The target was a histone-binding protein RBBP4 N-terminal domain-containing protein from Mesangiospermae.

Target sequence: MLVDAVLPLPPRLAWSATKEGFLLSGSYDKKICLWDLKAGNGAPVLDAQQVFEAHEDVVEDVAWHLKDENLFGSVGDDCKFMMWDLRTNKPEQSIVAHQKEVNSLSFNPFNEWILATASGDGTIKLFDQRKLSRSLHAFDNHEGEVFQVEWNPNMETVLASHAADKRVMIWDVSRIGEEQADEDAGDGPPELLFVHGGHTAKISELSWNPSEKWVVASVAEDNVLQIWEMAESIYSDDNSNNANSASCLST

Starting nanobody, numbered sequentially along the chain: QVQLQESGGGLVQAGGSLRLSCAASGSISSNYAMGWYRQAPGKEREFVAGIAAGILEFYADSVKGRFTISRDNAKNTVYLQMNSLKPEDTAVYYCAVVLKPPPGSFPRDPGDMDYWGQGTQVTVSS

Folding the sequences together gives this model.
């Protein structure tokens, strides 16, 4: 029998990976709630263990910090990103991250200071939480509001996004600032690895396959689920067609 | 055809600080990853810190919170700021580069490095 909880709609939810039974929620009532589902003792409705109130508009996303079980982040329609510590009731840090609503937040699972945000202003931004005063980089290649950003759980420099342009884009942040051949510059910046244009309706969700490192599932509002992967030649620099160019390689 | 020149090593007391520099020259593409490795006497060379695109920093667990890597792209120079030094940090510190790192992961295995510097000694006295 599941424990019942009453959550404000529309909720954004995040399970703690380290504190069993702990759940964060964020919603249009501007509140973030912490729930301890193991504390339900037969009451018909679980009460929030703690409430965090600082956003001035809808909370669009919440995410646990992946290395410190007491930290979490939030983003919302007030254009802000906030870092929180469970042991206090006020944000430890708060910044205006974007010019419009911030729809999505993703912490890098390998680098504890790096996070990405996606916004209705059509951009994705990278931040270092040690220096939130300015972004590290902005990705502005989507044509329209960006709804989701998600780091790859197995590829530490790779993230995916989807937007109102009905595209899923795959980014490799290690390629930022890479020189491009002139004929490649028209296809976007070097950090843009791939554009998936297979959806003809608004994309609802994307998810990385945790077991097959380049595989993505994406679903659109026409109820079409697509499972796909970019061609190996995009992410591999060793192709059989290049066998004759090995003279400068180290051995 | 890439040369790496480390500097900044020396002797320091426990709790002290040093800043290492590594300048890269020669035939370098703009897409490369640089890192620091160390080798204590009788031990294998181990990853310390790396940086990709001047933005993404990577650290071994043993140095997190004490060491900071940074890169000056204009000078093709990478720095390692070492604070709160401990006697177990004593080692020869090497700079290394991967000229065309594969997408998706920062290479940490010493066998994946294309070029190495000659090393600089860091000695932390107790």
């Amino acid at each position: 029998m599941l424990v019942d909880a009453v959550l404000p709609l529309p909720p954004r939810l995040a399970w703690s990976a380290t504190k069993e039974g702990f759940l964060l929620s964020g919603s249009y009532d501007k509140k973030i709630c912490l729930w301890d589902l193991k504390a339900g003792n037969g009451a018909p409705v679980l009460d929030a263990q703690q409430v965090f109130e600082a956003h001035e508009d809808v909370v669009e996303d919440v995410a646990w910090h992946l290395k410190d079980e007491n930290l979490f982040g939030s983003v919302g329609d007030d254009c802000k990103f906030m870092m929180w510590d469970l042991r206090t009731n006020k944000p430890e840090q708060s910044i205006v991250a974007h010019q419009k609503e911030v729809n999505s937040l993703s912490f890098n699972p390998f680098n504890e200071w790096i996070l990405a945000t996606a916004s209705g202003d059509g951009t994705i931004k990278l931040f270092d939480q040690r220096k939130l005063s300015r972004s590290l980089h902005a990705f502005d290649n989507h044509e329209g509001e960006v709804f989701q950003v998600e780091w790859n759980p197995n590829m530490e420099t790779v993230l995916a996004s989807h937007a109102a342009d009905k595209r899923v884009m795959i980014w490799d942040v290690s390629r930022i600032g890479e020189e491009q051949a002139d004929e490649d510059a028209g296809d976007g910046p070097p950090e843009l690895l791939f554009v998936h244009g297979g959806h003809t309706a608004k994309i609802s969700e994307l998810s990385w396959n945790p077991s097959e490192k380049w595989v993505v599932a994406s679903v659109a509002e026409d109820n079409v689920l697509q499972i796909w992967e970019m061609a190996e030649s995009i992410y591999s620099d060793d192709n059989s067609n290049n066998a004759n160019s090995a003279s400068c390689l180290s051995t | 055809q890439v040369q790496l020149q480390e500097s900044g090593g020396g002797l320091v007391q426990a709790g002290g600080s040093l800043r290492l520099s590594c300048a890269a020259s020669g035939s370098i593409s703009s897409n490369y990853a640089m890192g620091w490795y160390r080798q204590a006497p009788g031990k294998e060379r181990e990853f310390v810190a790396g940086i990709a695109a001047g933005i993404l920093e990577f650290y071994a667990d043993s140095v997190k919170g004490r060491f900071t890597i940074s890169r000056d792209n204009a000078k093709n120079t990478v720095y390692l700021q070492m604070n709160s030094l401990k006697p177990e940090d004593t080692a020869v510190y090497y700079c290394a580069v991967v000229l065309k790192p594969p997408p998706g992961s920062f290479p940490r295995d010493p066998g994946d490095m294309d070029y190495w510097g000659q090393g600089t000694q860091v000695t932390v006295s107790s």

Every verdict on binding is a prediction from a modelled interface, with structures and outcomes alike computed rather than measured.

The first variant combined Gly54Ser in the binder's CDR2 with Ser105Gly in CDR3. Gly54 had no lasting contact, while Ser105 grazed the target's Asn154, Met155, Glu156 and Thr157. The pair was expected to hurt badly, and the binder could no longer be placed reliably. Such faint contacts did not explain this, though removing one glycine and adding another may have altered the shapes of the loops.

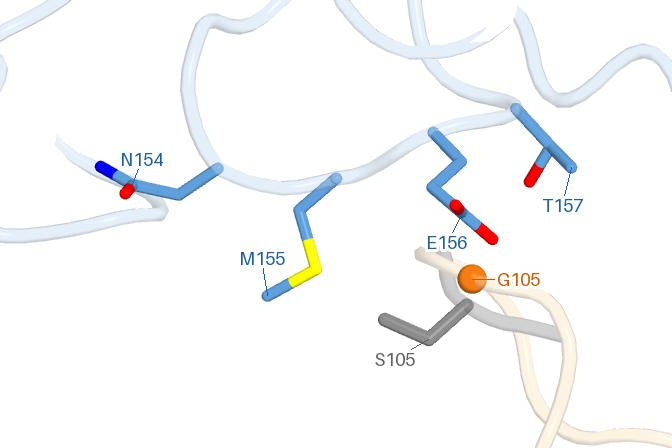
Ser105Gly, with the old side chain gray, the new one orange, and target Asn154, Met155, Glu156 and Thr157 blue. Throughout, dashed lines are the polar contacts of just the one model drawn; some don't hold up in repeat predictions, and the text doesn't count them.

Next came Leu56Ser with Arg108His. Leu56 lay against target Ile114, Thr157 and Val173, and Arg108, in CDR3, formed a salt bridge with target Glu156. These changes were expected to hurt severely, and no dependable pose emerged. Serine is small and polar for a largely hydrophobic patch, and histidine is shorter than arginine and mostly uncharged, so either could have been responsible.

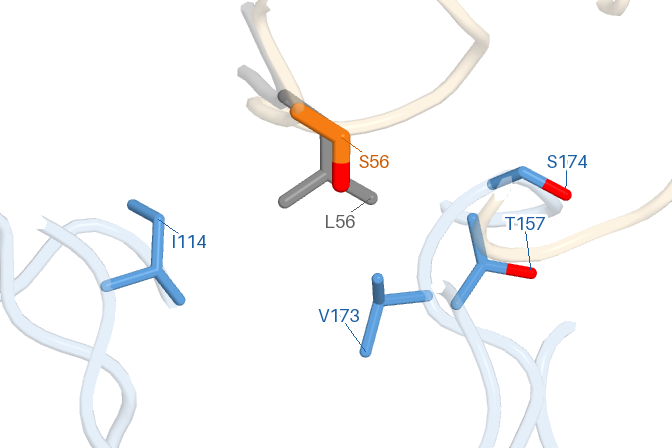
Leu56Ser, overlaid on the earlier pose, beside target Ile114, Thr157 and Val173.

Gly104Arg was then paired with Arg108Asn, again replacing the partner of target Glu156. In CDR3, the backbone of Gly104 hydrogen-bonded to the target backbone at Glu156 and Thr157, and also to Asp172. The prediction was that this would hurt greatly. No convincing complex formed, perhaps because backbones that close left no room for arginine, and neutral asparagine could not supply the salt bridge.

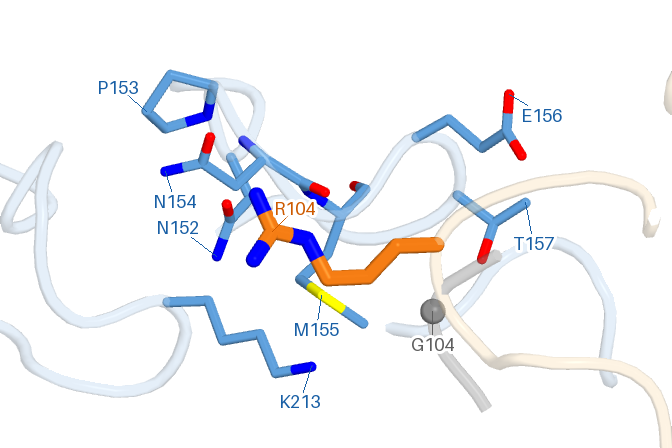
Gly104Arg, overlaid on the earlier pose, near target Met155, Glu156 and Thr157.

Leu56Tyr and Gly104Asn altered both the leucine on the target's hydrophobic patch and the glycine against its backbone. Together they were expected to hurt a great deal, leaving the binder's position uncertain. Each added bulk and polarity where the fit was probably already snug.

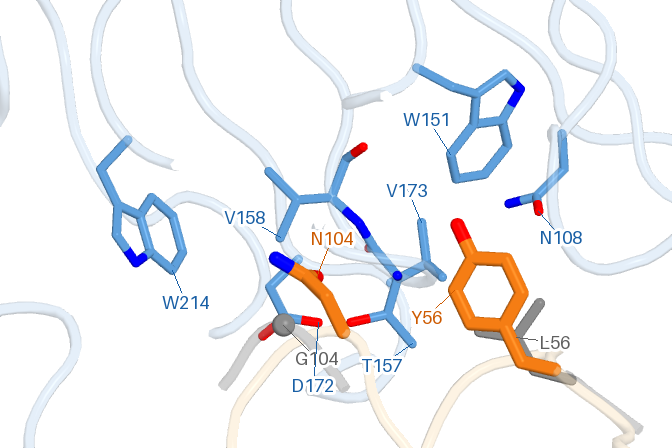
Gly104Asn and Leu56Tyr on the earlier pose, with target Thr157, Asp172, Val173 and Trp214.

Another variant revisited those two contacts with Leu56Asp and Gly104Leu, adding Ser105Leu where the serine skimmed the target's loop around Glu156. It too was expected to hurt heavily, and gave no trustworthy pose. Burying a carboxylate beside target Ile114 and Val173 would likely be costly, and the new leucines may have crowded CDR3.

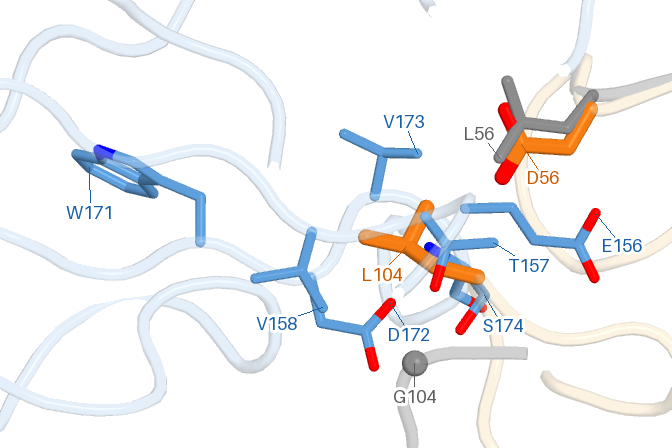
Gly104Leu and Leu56Asp on the earlier pose, with target Glu156, Thr157, Asp172 and Val173.

Ala52Tyr and Gly104Tyr replaced a CDR2 alanine that just reached target Ser174 and the backbone-bonded glycine. The two tyrosines were expected to hurt markedly. With no reliable structure to inspect, crowding by the rings was a plausible guess. The starting design remained the current lead.

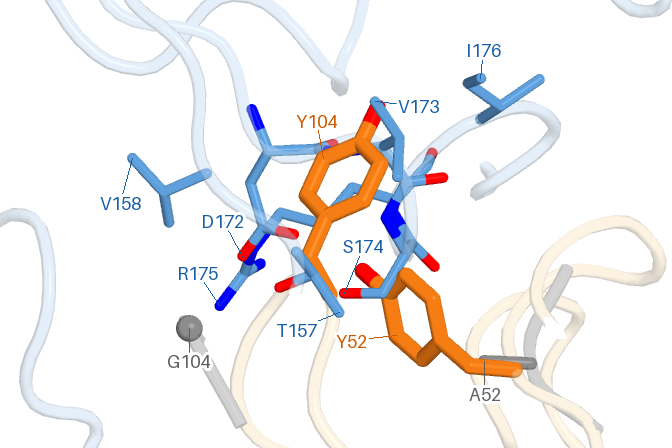
Gly104Tyr and Ala52Tyr on the earlier pose, with target Thr157, Asp172 and Ser174.

Glu57Asp, Pro102Arg and Pro103Val came together. In CDR2, Glu57 made a backbone hydrogen bond to target Asn111 and a salt bridge with Arg130, but sat near the target's like-charged Asp128. In CDR3, Pro102 had no consistent partner and Pro103 rested on target Tyr235. This set was expected to help, and it became the current lead.

Asp57 kept both favorable interactions, added a hydrogen bond to Asn111 and was clear of Asp128. Val103 reached target Leu193 and Trp214 as well as Tyr235, whereas Arg102 only brushed Asp172 and Ser174. Less repulsion and fuller hydrophobic packing probably contributed, though their shares could not be separated.

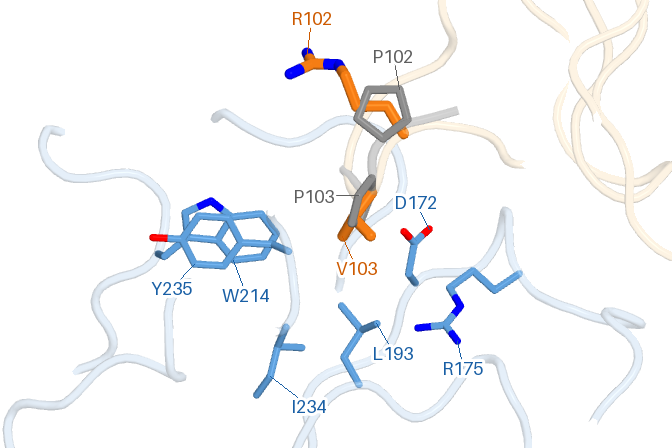
Pro103Val and Pro102Arg among target Asp172, Leu193, Trp214 and Tyr235.

On that background, Leu56Trp and Gly104Tyr were tried. Leu56 still touched target Ile114 and Val173, and Gly104 retained its backbone bonds. The combination was expected to hurt severely, and no settled pose was found. Tryptophan preserved hydrophobic character but may have been too large, and the tyrosine alone might have been enough to disrupt the fit.

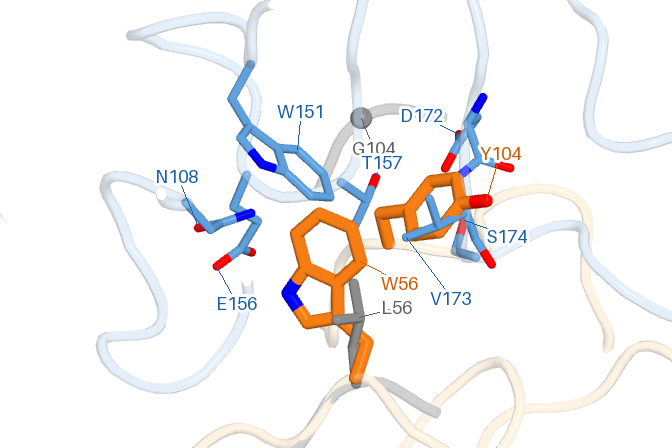
Gly104Tyr and Leu56Trp on the earlier pose, with target Glu156, Thr157, Asp172 and Val173.

Ala52Ser, Phe58Asn and Tyr59Phe all fell in CDR2. Ala52 grazed target Ser174, Phe58 leaned on target Glu156, and Tyr59 met target Trp113. The variant was expected to hurt. Ser52 sat more closely against Ser174 and Asn58 hydrogen-bonded to Glu156, but Phe59 left Trp113, and the binder's Ser105 and Phe106 lost their contacts with Glu156. The new polar bond apparently did not repay the lost aromatic packing and CDR3 support.

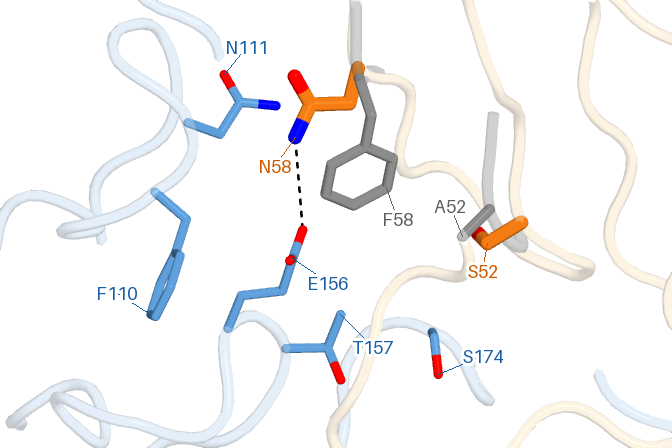
Phe58Asn and Ala52Ser with target Phe110, Glu156, Thr157 and Ser174.

Ser30Gly, Phe58Leu and Pro102's replacement, now changed by Arg102Ile, spanned all three CDRs. Ser30 hydrogen-bonded to the backbone of target Gly177, Phe58 lay on Glu156, and Arg102 lightly touched Asp172 and Ser174. These changes were expected to hurt greatly, and the binder lacked a credible placement. Losing a hydroxyl, a ring or a positive charge near acidic target residues could each have mattered.

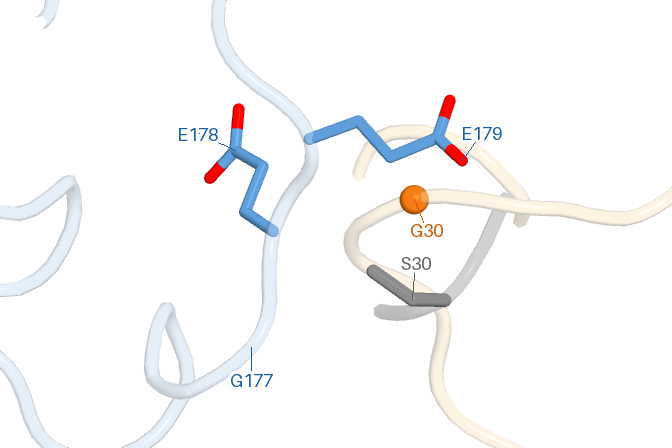
Ser30Gly on the earlier pose, beside target Gly177, Glu178 and Glu179.

Ala52Val was combined with Lys100Arg. The alanine had only its glancing contact with target Ser174, and the CDR3 lysine had no stable partner. Both changes were carried forward, since the pair was expected to help. Val52 now pressed against Ser174, and Arg100 lay along target Arg175 and Glu178, forming a salt bridge with the latter. The binder's Ile55 also gained contact with target Val173, and its Pro101 backbone bonded to Arg175. These gains seemingly outweighed bringing two arginines together.

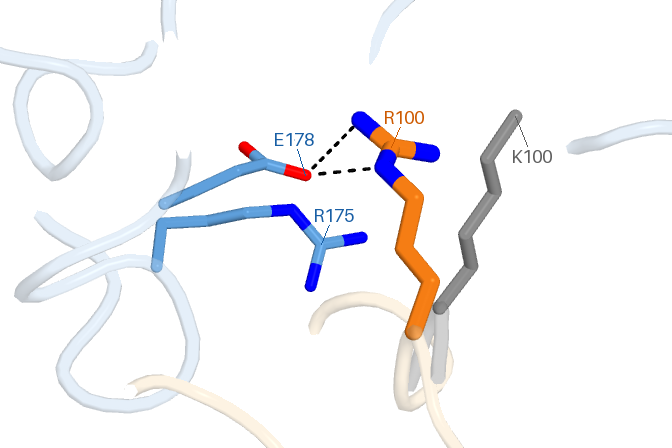
Lys100Arg with target Arg175 and Glu178.

Ala33His and Ala53Val enlarged two alanines, the first in CDR1 with no regular contact, the second in CDR2 against target Val173. This was expected to help, and the variant took over as the current lead. His33 rested on target Ser174 and hydrogen-bonded to its backbone, while Val53 stayed on Val173. The binder's Asn31 gained a bond to the backbone of target Ile176, and Val52 and Phe58 reached target Thr157 and Phe110, respectively. The larger side chains may have filled spare room and seated their neighbors better.

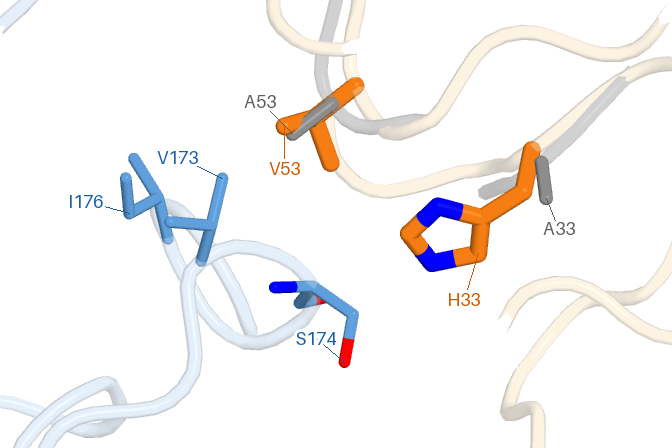
Ala53Val and Ala33His with target Val173, Ser174 and Ile176.

Asn31Ile was tested with the reversion Val103Pro. In CDR1, Asn31 bonded to the target backbone at Ser174 and Ile176 and touched Gly177 and Glu178, while Val103 lay on target Trp214 and Tyr235. The result was expected to hurt badly. The pose shifted, Ile31 found no lasting partner, Pro103 kept only Trp214, and the binder's His33 lost Ser174. An isoleucine side chain cannot hydrogen-bond, which may have released CDR1, although the proline could have shared the blame.

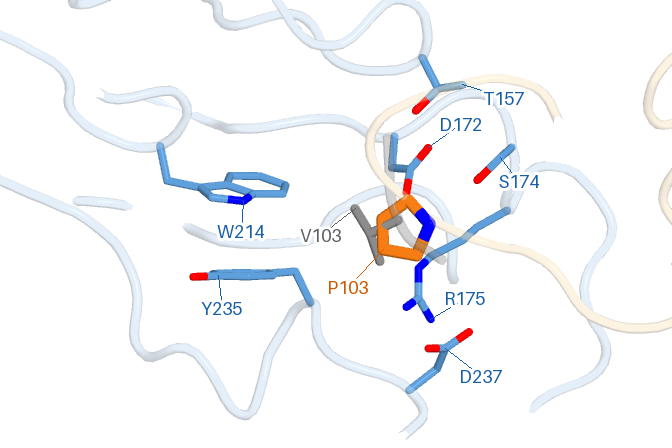
Val103Pro with target Asp172, Trp214 and Tyr235.

Asp57Gly and Gly104Ser changed the aspartate that held target Asn111 and Arg130 and the glycine bonded to target Glu156, Thr157 and Asp172. They were expected to hurt a great deal. Gly57 retained only the backbone bond to Asn111. Ser104 kept the backbone pairing and touched target Met155 and Trp214, but lost Asp172. The added packing was probably poor compensation for the missing salt bridge and hydrogen bonds.

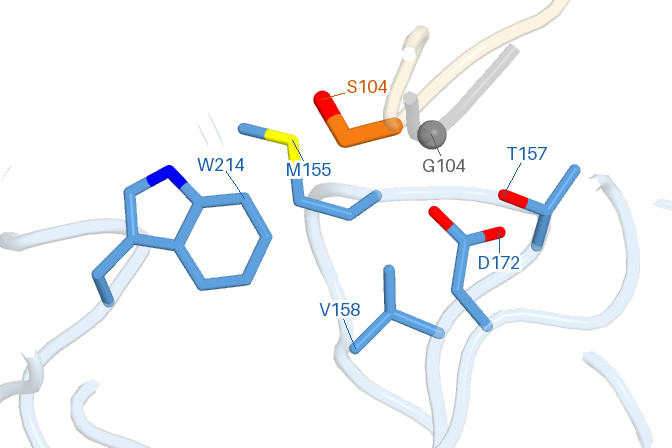
Gly104Ser with target Met155, Thr157, Asp172 and Trp214.

Asp57Ser and Arg108Leu replaced the residues that formed salt bridges with target Arg130 and Glu156, respectively. This pairing was expected to hurt severely, and the complex could not be modelled with confidence. Both new side chains were neutral, suggesting that at least one of those charge pairs was important.

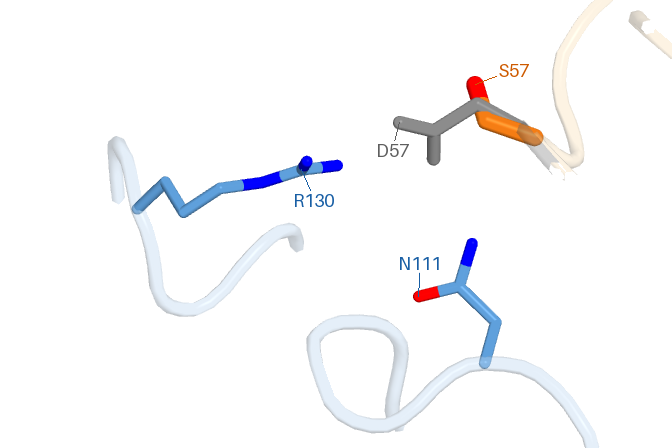
Asp57Ser on the earlier pose, with target Asn111 and Arg130.

His33Asn and Val103Ser shortened the histidine bonded to target Ser174 and the valine lying on target Trp214 and Tyr235. The expectation was that they would hurt. Both new residues made only faint contact, and the binder's Arg100 packing and Pro101 bond with target Arg175 disappeared. Small polar side chains presumably left these surfaces underfilled.

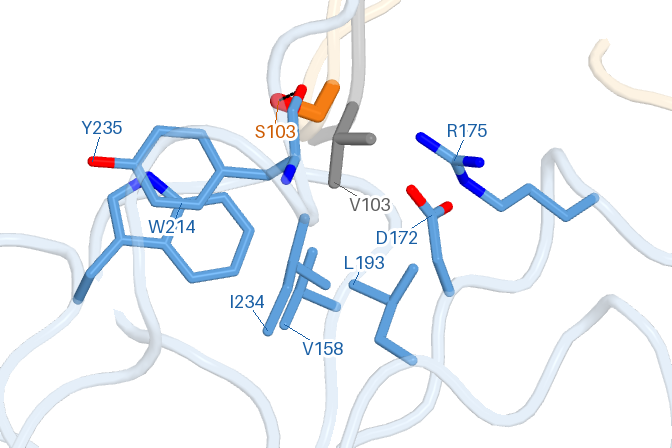
Val103Ser with target Arg175, Leu193, Trp214 and Tyr235.

Gly104Ser returned alongside Ser105Gln, at the backbone-bonded glycine and its neighbor, which by then rested on target Glu156. The variant was expected to hurt. Gln105 preserved that contact, but Ser104 again gained target Met155 while losing Asp172, and the binder's Arg100 moved off target Arg175. Even a small side chain at position 104 seemed to disturb CDR3, though that change was never tested alone.

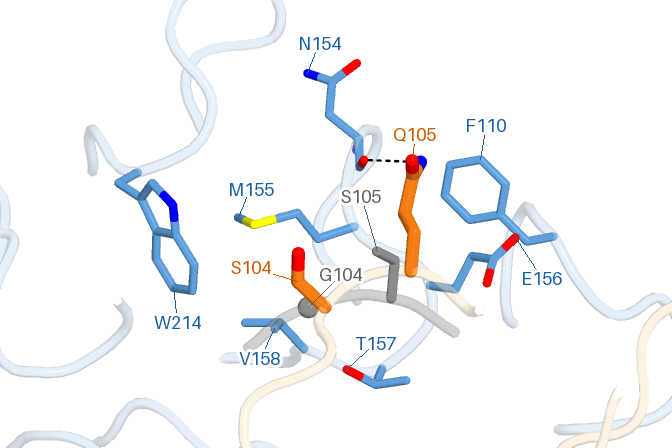
Gly104Ser and Ser105Gln with target Met155, Glu156 and Thr157.

The best design overall carried Ala33His, Ala52Val, Ala53Val, Glu57Asp, Lys100Arg, Pro102Arg and Pro103Val. Together these were expected to help greatly relative to the start, and the interface was modelled with confidence.

Final sequence: QVQLQESGGGLVQAGGSLRLSCAASGSISSNYHMGWYRQAPGKEREFVAGIVVGILDFYADSVKGRFTISRDNAKNTVYLQMNSLKPEDTAVYYCAVVLRPRVGSFPRDPGDMDYWGQGTQVTVSS

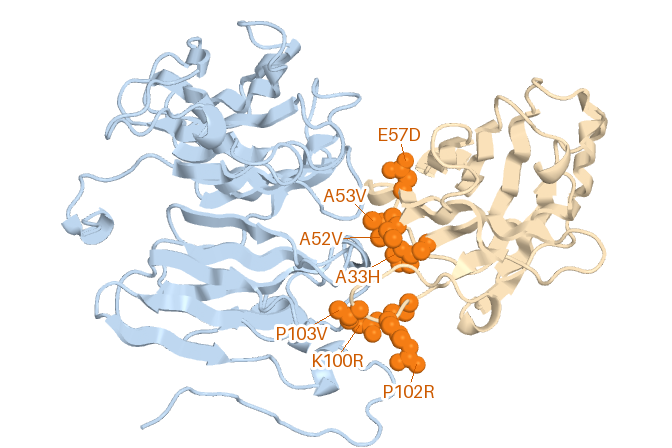
The final complex, with the target pale blue, the binder pale orange and side chains that differ from the start as orange spheres.

The predictions favored a binder that laid its CDR3 backbone against target Glu156 and Thr157, with glycine at position 104 and valine at 103 to cover target Trp214 and Tyr235. In CDR2 they favored moderate aliphatic side chains, Val52, Val53, Ile55 and Leu56, around target Val173, and an aromatic Phe58 against target Phe110 and Glu156. Complementary charges surrounded this core, with the binder's Asp57, Arg100 and Arg108 meeting target Arg130, Glu178 and Glu156, respectively. In CDR1, Asn31 and His33 supplied hydrogen bonds to the target backbone around Ser174.

The predictions disfavored every variant that put a side chain at binder position 104, made Leu56 polar or aromatic, removed the charge at 57 or 108, replaced Phe58, or gave up the hydrogen bonds of Asn31 or His33. Because changes always came in groups, each of these preferences remained an inference. The expected gains came from sets that kept the central contacts while adding modest bulk or better-placed charge around them.